# Mutating an antibody against a glutaredoxin domain

The starting design is an antibody Fv that sits with loops from both its heavy chain (HC) and light chain (LC) against a glutaredoxin domain-containing protein from *Geotrichum candidum*. Every structure and binding outcome here is computed, and none has been measured.

Target: MANQQLRAKIEATIKEFPVVVYSKSYCPYCQRTKALLRSLDVEGLKVFELDTLGDEGKQIQDELYEITGQRTVPNIFIGGKHIGGNSDLQQLESSGKLKDLLKEAGAL

Starting design: VH: QVQLVESGGGVVQPGRSLRLSCAASGFTLNDYWMHWVRQTTGKGLEWVAIILPGGDRTYYADSVKGRLTISRDNSKNTLYLQMNSLRVEDTALYYCARYNLTVNFAIEGFDIWGQGTMVTVSS VL: DIQMTQSPSTLSASVGDRVTITCRASQSDDIEVAWYQQKPGKAPNLLIYKNSTLQSGVPSRFSGSGSGTEFTLTISSLQPDDFATYYCQQFLDGFTFGQGTRVEIK

Predicted complex (target, then binder):
């Protein structure tokens, strides 16, 4: 019951913001993700530091697992699409595709 | 050069408290992600706790949550581990370690370790 | 937490042998591992980070590889100085170490 409302909130957030990163502040890979996106001057970047949200942060992480199959952070969405984690984002950058995705999402 | 030196270990009874110190030289503690790691012959290396730069966020392994507290005194460039309600299974050699995540050229590993300080919890 | 399982637990080899130690993660994704060497009575020493990058001062006979759930540390030609215990570590969820591999020189 509570998870259904939370799922709807997460899905609305992913749709609303051009780039959404679910993060933990102590995660080194999350820091690399945020650094890359900020170096590109991304507009509409929304970051959720799940470790600061108590029990709700745990619930969000569990629900993201249900939605995407990914439990780990960073959990990255661009233009409503699930990108994956830091390695997926870095691969998009190294292959030259990241800026195109960001432009399509309205973040550049 | 860059160095970490732990102290404050000893033999204590179950239920007692102990405070470990880790003095840093050659770098500013508050600039780095700092950790405590412990080691036993049976379990090897076990991560214990982290404190983030700026000193306001800390995280713990489930096995120690609520009993052990990591903190930092920037004026002394010293990291601490306050250990309360100690149990026999907390017996270990305790290391402090530096996680290097400085800027774009980060070494993503524990690049500096202290020598360790021994904590023995027994009757 | 992501668990790291090393194999073998103990390995006996001769000087000059090629040695491979494996570390397997309980979950696959975005994992990069570090490898440490620990000699008796000493603190662990960082050998490799980001799966395959050698730390400064580490002999070139050490190398790392792997992705997904399986990561390896290789010593191309074992030397007497390489008698030690080796640990892998992940940083994605829980900063967990493998249980260690003790390398014995025959």
């Amino acid at each position: 019951m509570a998870n259904q409302q939370l799922r709807a909130k997460i899905e609305a957030t992913i749709k609303e913001f051009p780039v959404v990163v679910y993060s933990k502040s102590y995660c080194p890979y999350c820091q690399r993700t945020k650094a890359l996106l900020r170096s590109l001057d991304v507009e509409g970047l929304k970051v959720f530091e799940l470790d600061t949200l108590g029990d709700e942060g745990k619930q969000i992480q569990d629900e993201l697992y249900e939605i995407t199959g990914q439990r780990t952070v960073p959990n990255i969405f661009i233009g409503g699409k699930h990108i994956g984690g830091n390695s997926d984002l870095q691969q998009l950058e190294s292959s030259g595709k990241l800026k195109d995705l960001l432009k399509e999402a309205g973040a550049l | 050069q860059v160095q970490l030196v732990e102290s404050g270990g000893g033999v204590v009874q179950p239920g007692r408290s102990l405070r470990l110190s880790c003095a840093a030289s050659g770098f500013t503690l508050n600039d780095y992600w700092m950790h405590w790691v412990r080691q036993t012959t049976g379990k090897g290396l076990e991560w214990v706790a982290i404190i983030l730069p700026g000193g306001d966020r800390t995280y713990y392994a489930d096995s120690v949550k609520g009993r052990l507290t990591i903190s930092r005194d920037n004026s002394k460039n010293t990291l601490y581990l306050q250990m309360n309600s100690l149990r026999v299974e907390d017996t270990a050699l305790y290391y402090c370690a530096r996680y290097n995540l400085t800027v774009n050229f980060a070494i993503e590993g524990f690049d500096i370790w202290g020598q360790g300080t021994m904590v023995t919890v027994s009757s | 937490d992501i668990q790291m399982t090393q194999s073998p637990s103990t390995l006996s080899a001769s000087v000059g042998d090629r040695v491979t130690i494996t570390c397997r993660a309980s979950q696959s994704d975005d994992i990069e591992v570090a490898w440490y060497q620990q000699k008796p009575g000493k603190a662990p020493n960082l050998l490799i980070y980001k799966n395959s990058t050698l730390q400064s001062g580490v002999p070139s006979r050490f190398s790392g590889s792997g992705s997904g759930t399986e990561f390896t540390l290789t010593i191309s030609s074992l030397q007497p100085d390489d008698f030690a215990t080796y640990y892998c570590q992940q940083f994605l969820d829980g900063f967990t170490f493998g249980q260690g591999t003790r390398v014995e020189i025959k």

Numbering runs sequentially along each chain, without an antibody scheme. Residues marked HC or LC belong to the antibody, and unmarked ones to the target.

The Fv gathers around a target loop carrying S25 and Y26, and the helix that follows with P28, Y29 and R32. HC W33 lies across Y26, C27, P28 and Q31, while LC L92 rests against Y29 and T72. A script picks the mutations, and each design is compared with the baseline, the best design so far.

## HC L52R

Does binding to the target drop with HC L52R? Yes, it is predicted to drop.

In CDR-H2, the leucine packs against S25 and Y26. With arginine, the complex has no reliable pose. A long, charged side chain probably fits poorly where a compact, nonpolar one meets the tyrosine ring.

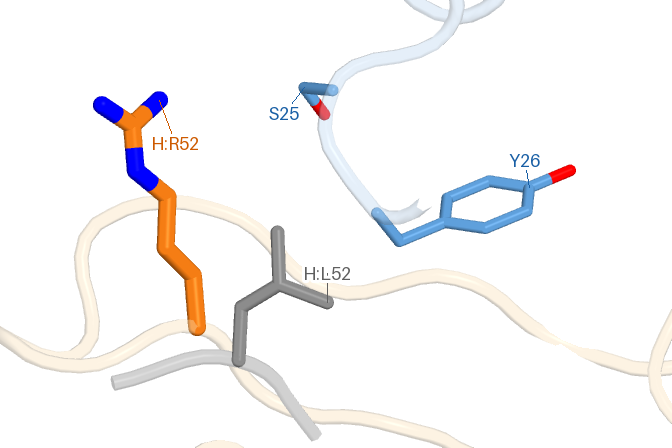
HC L52R beside S25 and Y26, with the old side chain gray, the new one orange and target residues blue. These views use one predicted model apiece and draw its polar contacts as dashes; only those that persist from model to model count as bonds in the text.

## LC E32N

What is the binding outcome of LC E32N? Predicted binding is impaired.

This CDR-L1 glutamate forms a salt bridge with R32, packs on Y29 and hydrogen-bonds to Y29 through its own backbone. Asparagine is shorter and neutral, so it cannot supply the salt bridge, and the antibody's placement becomes uncertain.

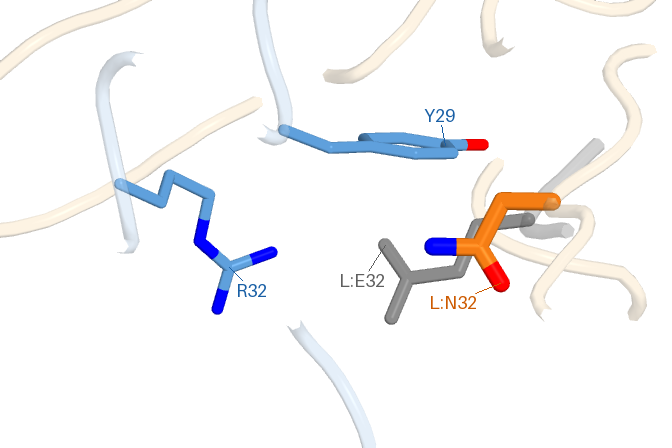
LC E32N with target Y29 and R32.

## LC E32Y

How would LC E32Y change the interaction? It is expected to weaken it.

Tyrosine offers more packing surface than glutamate, yet again no dependable pose emerges. Two very different neutral replacements both fall behind, suggesting that the negative charge facing R32 matters.

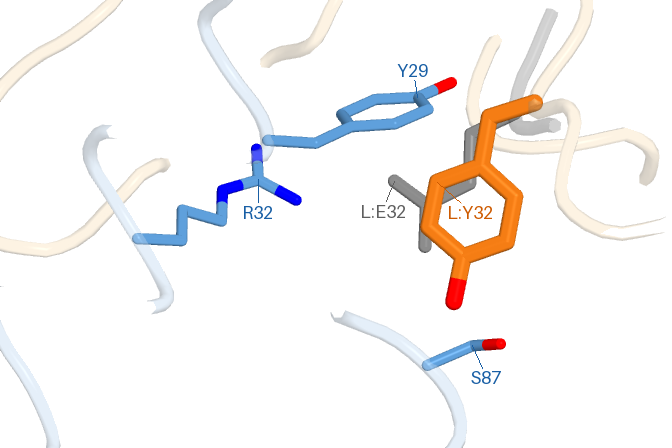
LC E32Y with target Y29, R32 and S87.

## HC Y59I

Does HC Y59I lower binding? No, in the prediction it holds about steady.

The CDR-H2 tyrosine hydrogen-bonds to S25 and D51 and packs against Y26 and D51. Isoleucine keeps only the Y26 contact. HC L52 also loses touch with Y26, and LC D30 with G85. The tyrosine's hydrogen bonds appear dispensable, perhaps because water can satisfy those groups just as well.

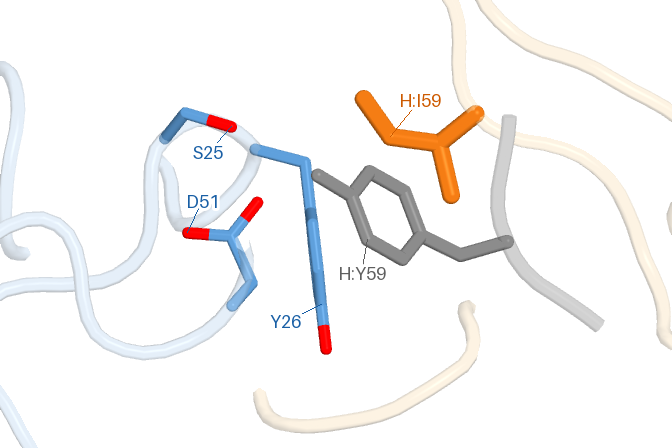
HC Y59I with target S25, Y26 and D51.

## LC D30S

What does LC D30S do to binding? Computed binding is essentially unchanged.

The aspartate in CDR-L1 packs along G85, N86 and S87, with hydrogen bonds to the backbone of the last two and a further one to S87. Serine merely grazes Y29 and S87. This polar network seems to contribute less than its appearance suggests.

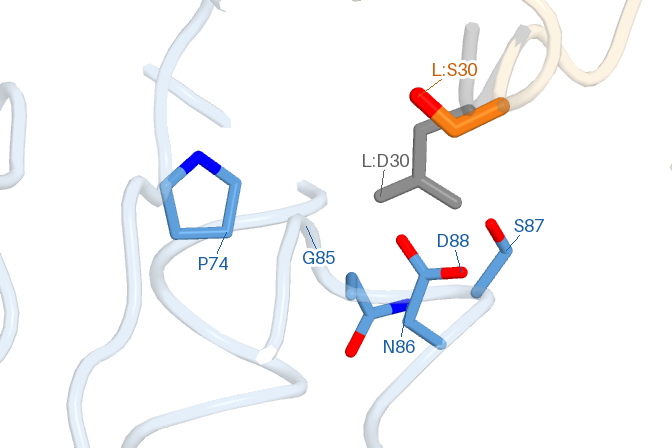
LC D30S with target P74, G85, N86, S87 and D88.

## LC D29E

How would LC D29E affect the interaction? It likely wouldn't change it, according to the prediction.

This CDR-L1 aspartate has no lasting contact with the target. Glutamate keeps the charge and, being one carbon longer, reaches T72, but that touch brings no clear benefit.

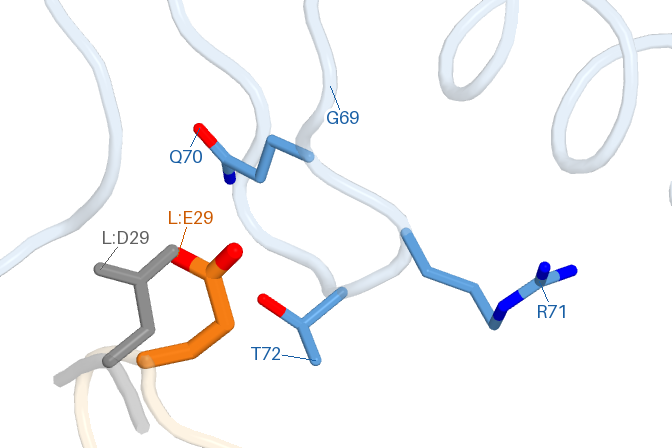
LC D29E with target G69, Q70, R71 and T72.

## LC D29P

Does binding fall with LC D29P? Yes, the modelled binding falls.

There is no steady target contact to lose here, yet the proline design lacks a trustworthy pose. Proline restricts the backbone and removes its amide hydrogen, so it may distort the loop that positions LC E32. Loss of the charge, which glutamate preserves, could also contribute.

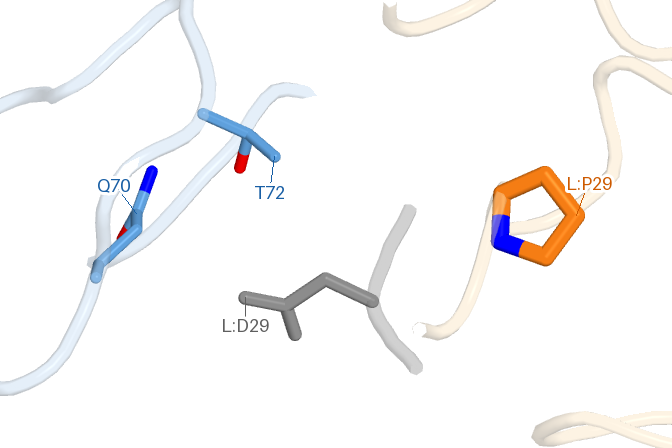
LC D29P laid onto the earlier design's pose, with target Q70 and T72.

## HC Y59H

How does binding fare with HC Y59H? It is predicted to improve greatly, and this design becomes the baseline.

Histidine gives up the tyrosine's hydrogen bonds to S25 and D51, but both packs on Y26 and hydrogen-bonds to it. HC I50 now meets Y26 too. Isoleucine at HC 59 offers packing alone and gains nothing, so the advantage plausibly comes from a small ring that also provides a polar partner for Y26.

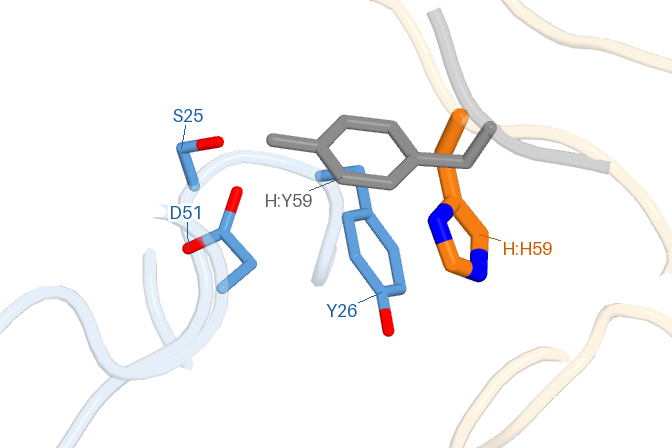
HC Y59H with target S25, Y26 and D51.

## LC F95R

How would LC F95R change the interaction? It is expected to weaken it sharply.

The CDR-L3 phenylalanine packs against Y26 and P28. Arginine replaces this with a hydrogen bond to the Y26 backbone. HC R57 gains a salt bridge with D51, while HC I50 loses Y26. The new polar contacts apparently cannot make up for the lost nonpolar packing.

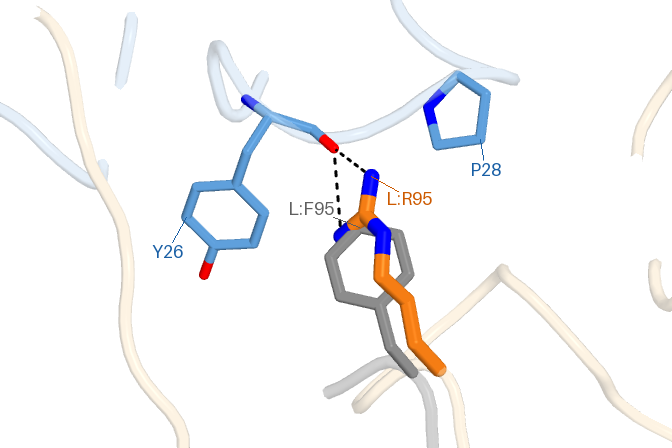
LC F95R with target Y26 and P28.

## LC D93Y

Does LC D93Y reduce binding? Yes, predicted binding drops steeply.

In CDR-L3, the aspartate only brushes K24. Tyrosine packs on T72 and V73 and hydrogen-bonds to the V73 backbone, but LC F95 loses its contact with Y26. The bulky ring may gain its foothold by shifting the loop away from a more valuable one.

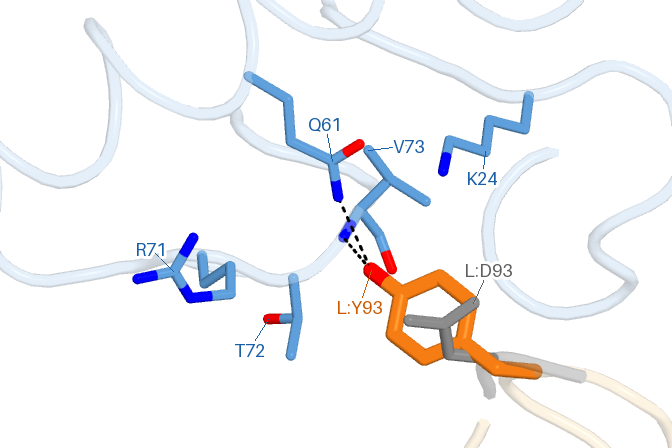
LC D93Y with target K24, Q61, R71, T72 and V73.

## LC F91N

What is the effect of LC F91N on binding? Computed binding is impaired.

This CDR-L3 phenylalanine makes only glancing contact with P28 and Y29. Asparagine packs on P28, but LC F95 comes off Y26 and HC R57 off S25. The original ring may serve mainly to support the surrounding loops.

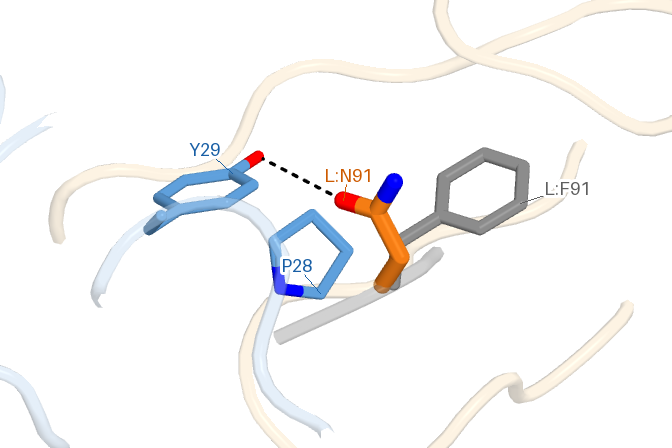
LC F91N with target P28 and Y29.

## HC Y99R

How would HC Y99R alter the interaction? It is predicted to weaken it substantially.

The CDR-H3 tyrosine lies against P28, and arginine leaves the complex without a convincing pose. Proline rings pair well with aromatic faces and offer nothing to balance a charge, which may explain the loss.

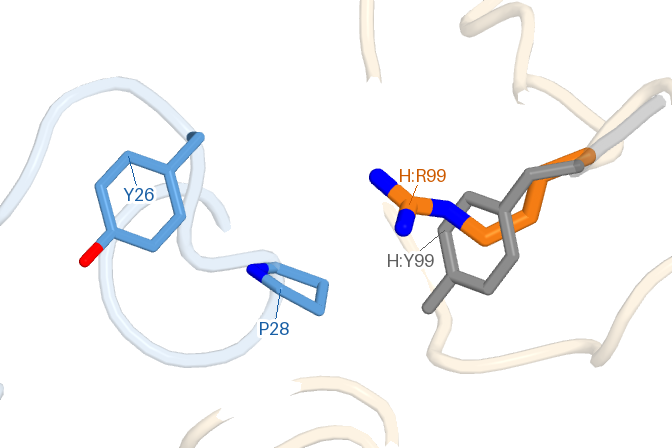
HC Y99R with target Y26 and P28.

## HC A106D

Does binding drop with HC A106D? No, it is predicted to climb, and the mutation joins HC Y59H in the baseline.

The CDR-H3 alanine has no stable contact, and aspartate only skims R32. Next door, HC F105 gains a hydrogen bond from its backbone to R32, while LC D30 loses its bond to the N86 backbone. Extra negative charge near the arginine may help settle the loop, even without a direct salt bridge.

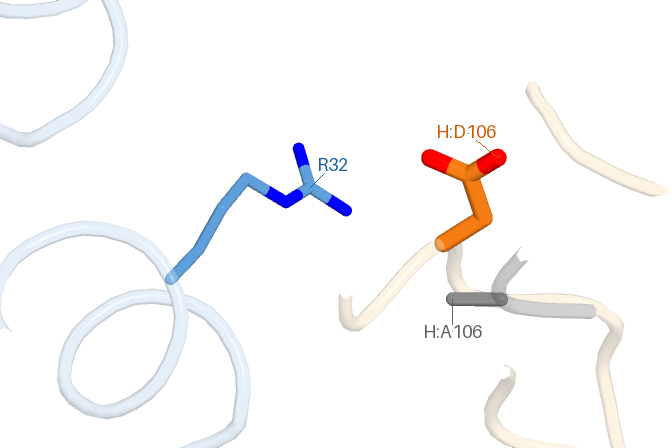
HC A106D with target R32.

## HC F105E

What happens to binding with HC F105E? Modelled binding is impaired.

Besides its backbone bond to R32, this CDR-H3 phenylalanine packs along the helix at Q31, R32 and A35. Glutamate holds no steady contact, and HC I107 loses P28 and Y29. HC E108 gains a salt bridge with R32 and LC D30 recovers its N86 bond, but these seem a poor exchange for the packing. An acid near R32 evidently needs the right position.

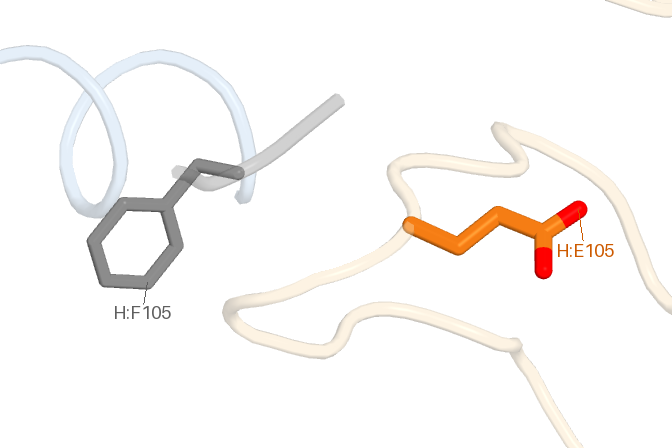
HC F105E with the old binder laid onto the new pose, where no target residue is close enough to draw.

## HC Y99F

How would HC Y99F change the interaction? It is expected to strengthen it, and the mutation is carried forward.

Phenylalanine packs on P28 just as tyrosine does, so the contacts do not explain the gain. Given the result with arginine, one reading is that this spot prefers a nonpolar ring with no hydroxyl to satisfy.

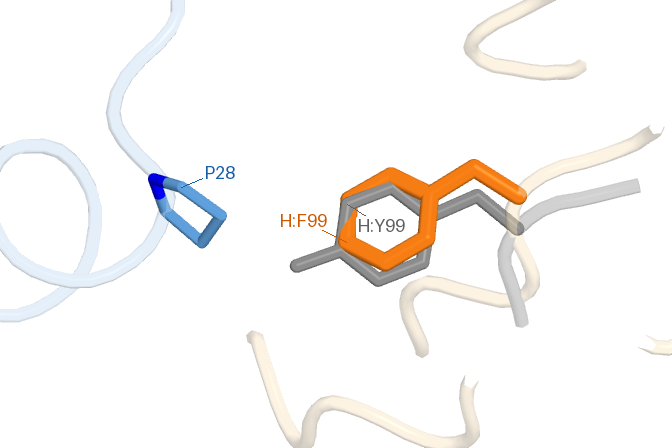
HC Y99F with target P28.

## What this target wants

The best design overall carries HC Y59H/Y99F/A106D. It has a confidently modelled interface and is predicted to bind far better than the start.

Final design: VH: QVQLVESGGGVVQPGRSLRLSCAASGFTLNDYWMHWVRQTTGKGLEWVAIILPGGDRTHYADSVKGRLTISRDNSKNTLYLQMNSLRVEDTALYYCARFNLTVNFDIEGFDIWGQGTMVTVSS VL: DIQMTQSPSTLSASVGDRVTITCRASQSDDIEVAWYQQKPGKAPNLLIYKNSTLQSGVPSRFSGSGSGTEFTLTISSLQPDDFATYYCQQFLDGFTFGQGTRVEIK

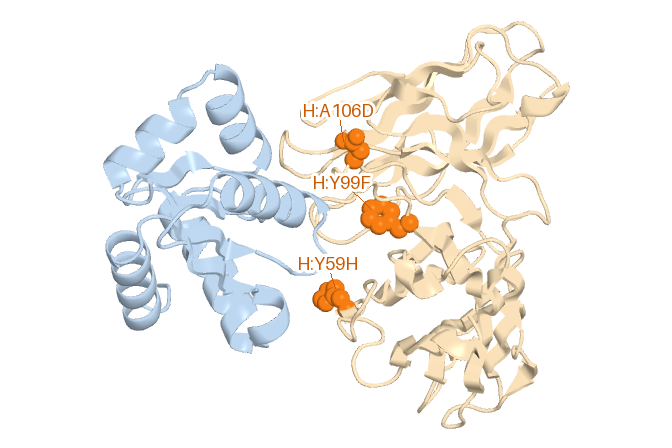
The final complex, with the target pale blue, the antibody pale orange and the side chains that differ from the start as orange spheres.

The predictions favor enclosing Y26 and P28 in mostly nonpolar side chains. Around Y26, that means leucine at HC 52, phenylalanine at LC 95 and a hydrogen-bonding histidine at HC 59. Against P28, they favor phenylalanine at HC 99. HC W33 touches both, though it is never varied.

Along the helix, they favor an aromatic ring at HC 105, glutamate at LC 32 to pair with R32, and aspartate nearby at HC 106. The hydrogen bonds from LC D30 to N86 and S87 look more negotiable.

They disfavor charges in place of the packing residues, neutral replacements for LC E32, and proline at LC 29. Even lightly engaged positions such as LC F91 and LC D93 call for care, since new contacts there can come with lost packing on Y26.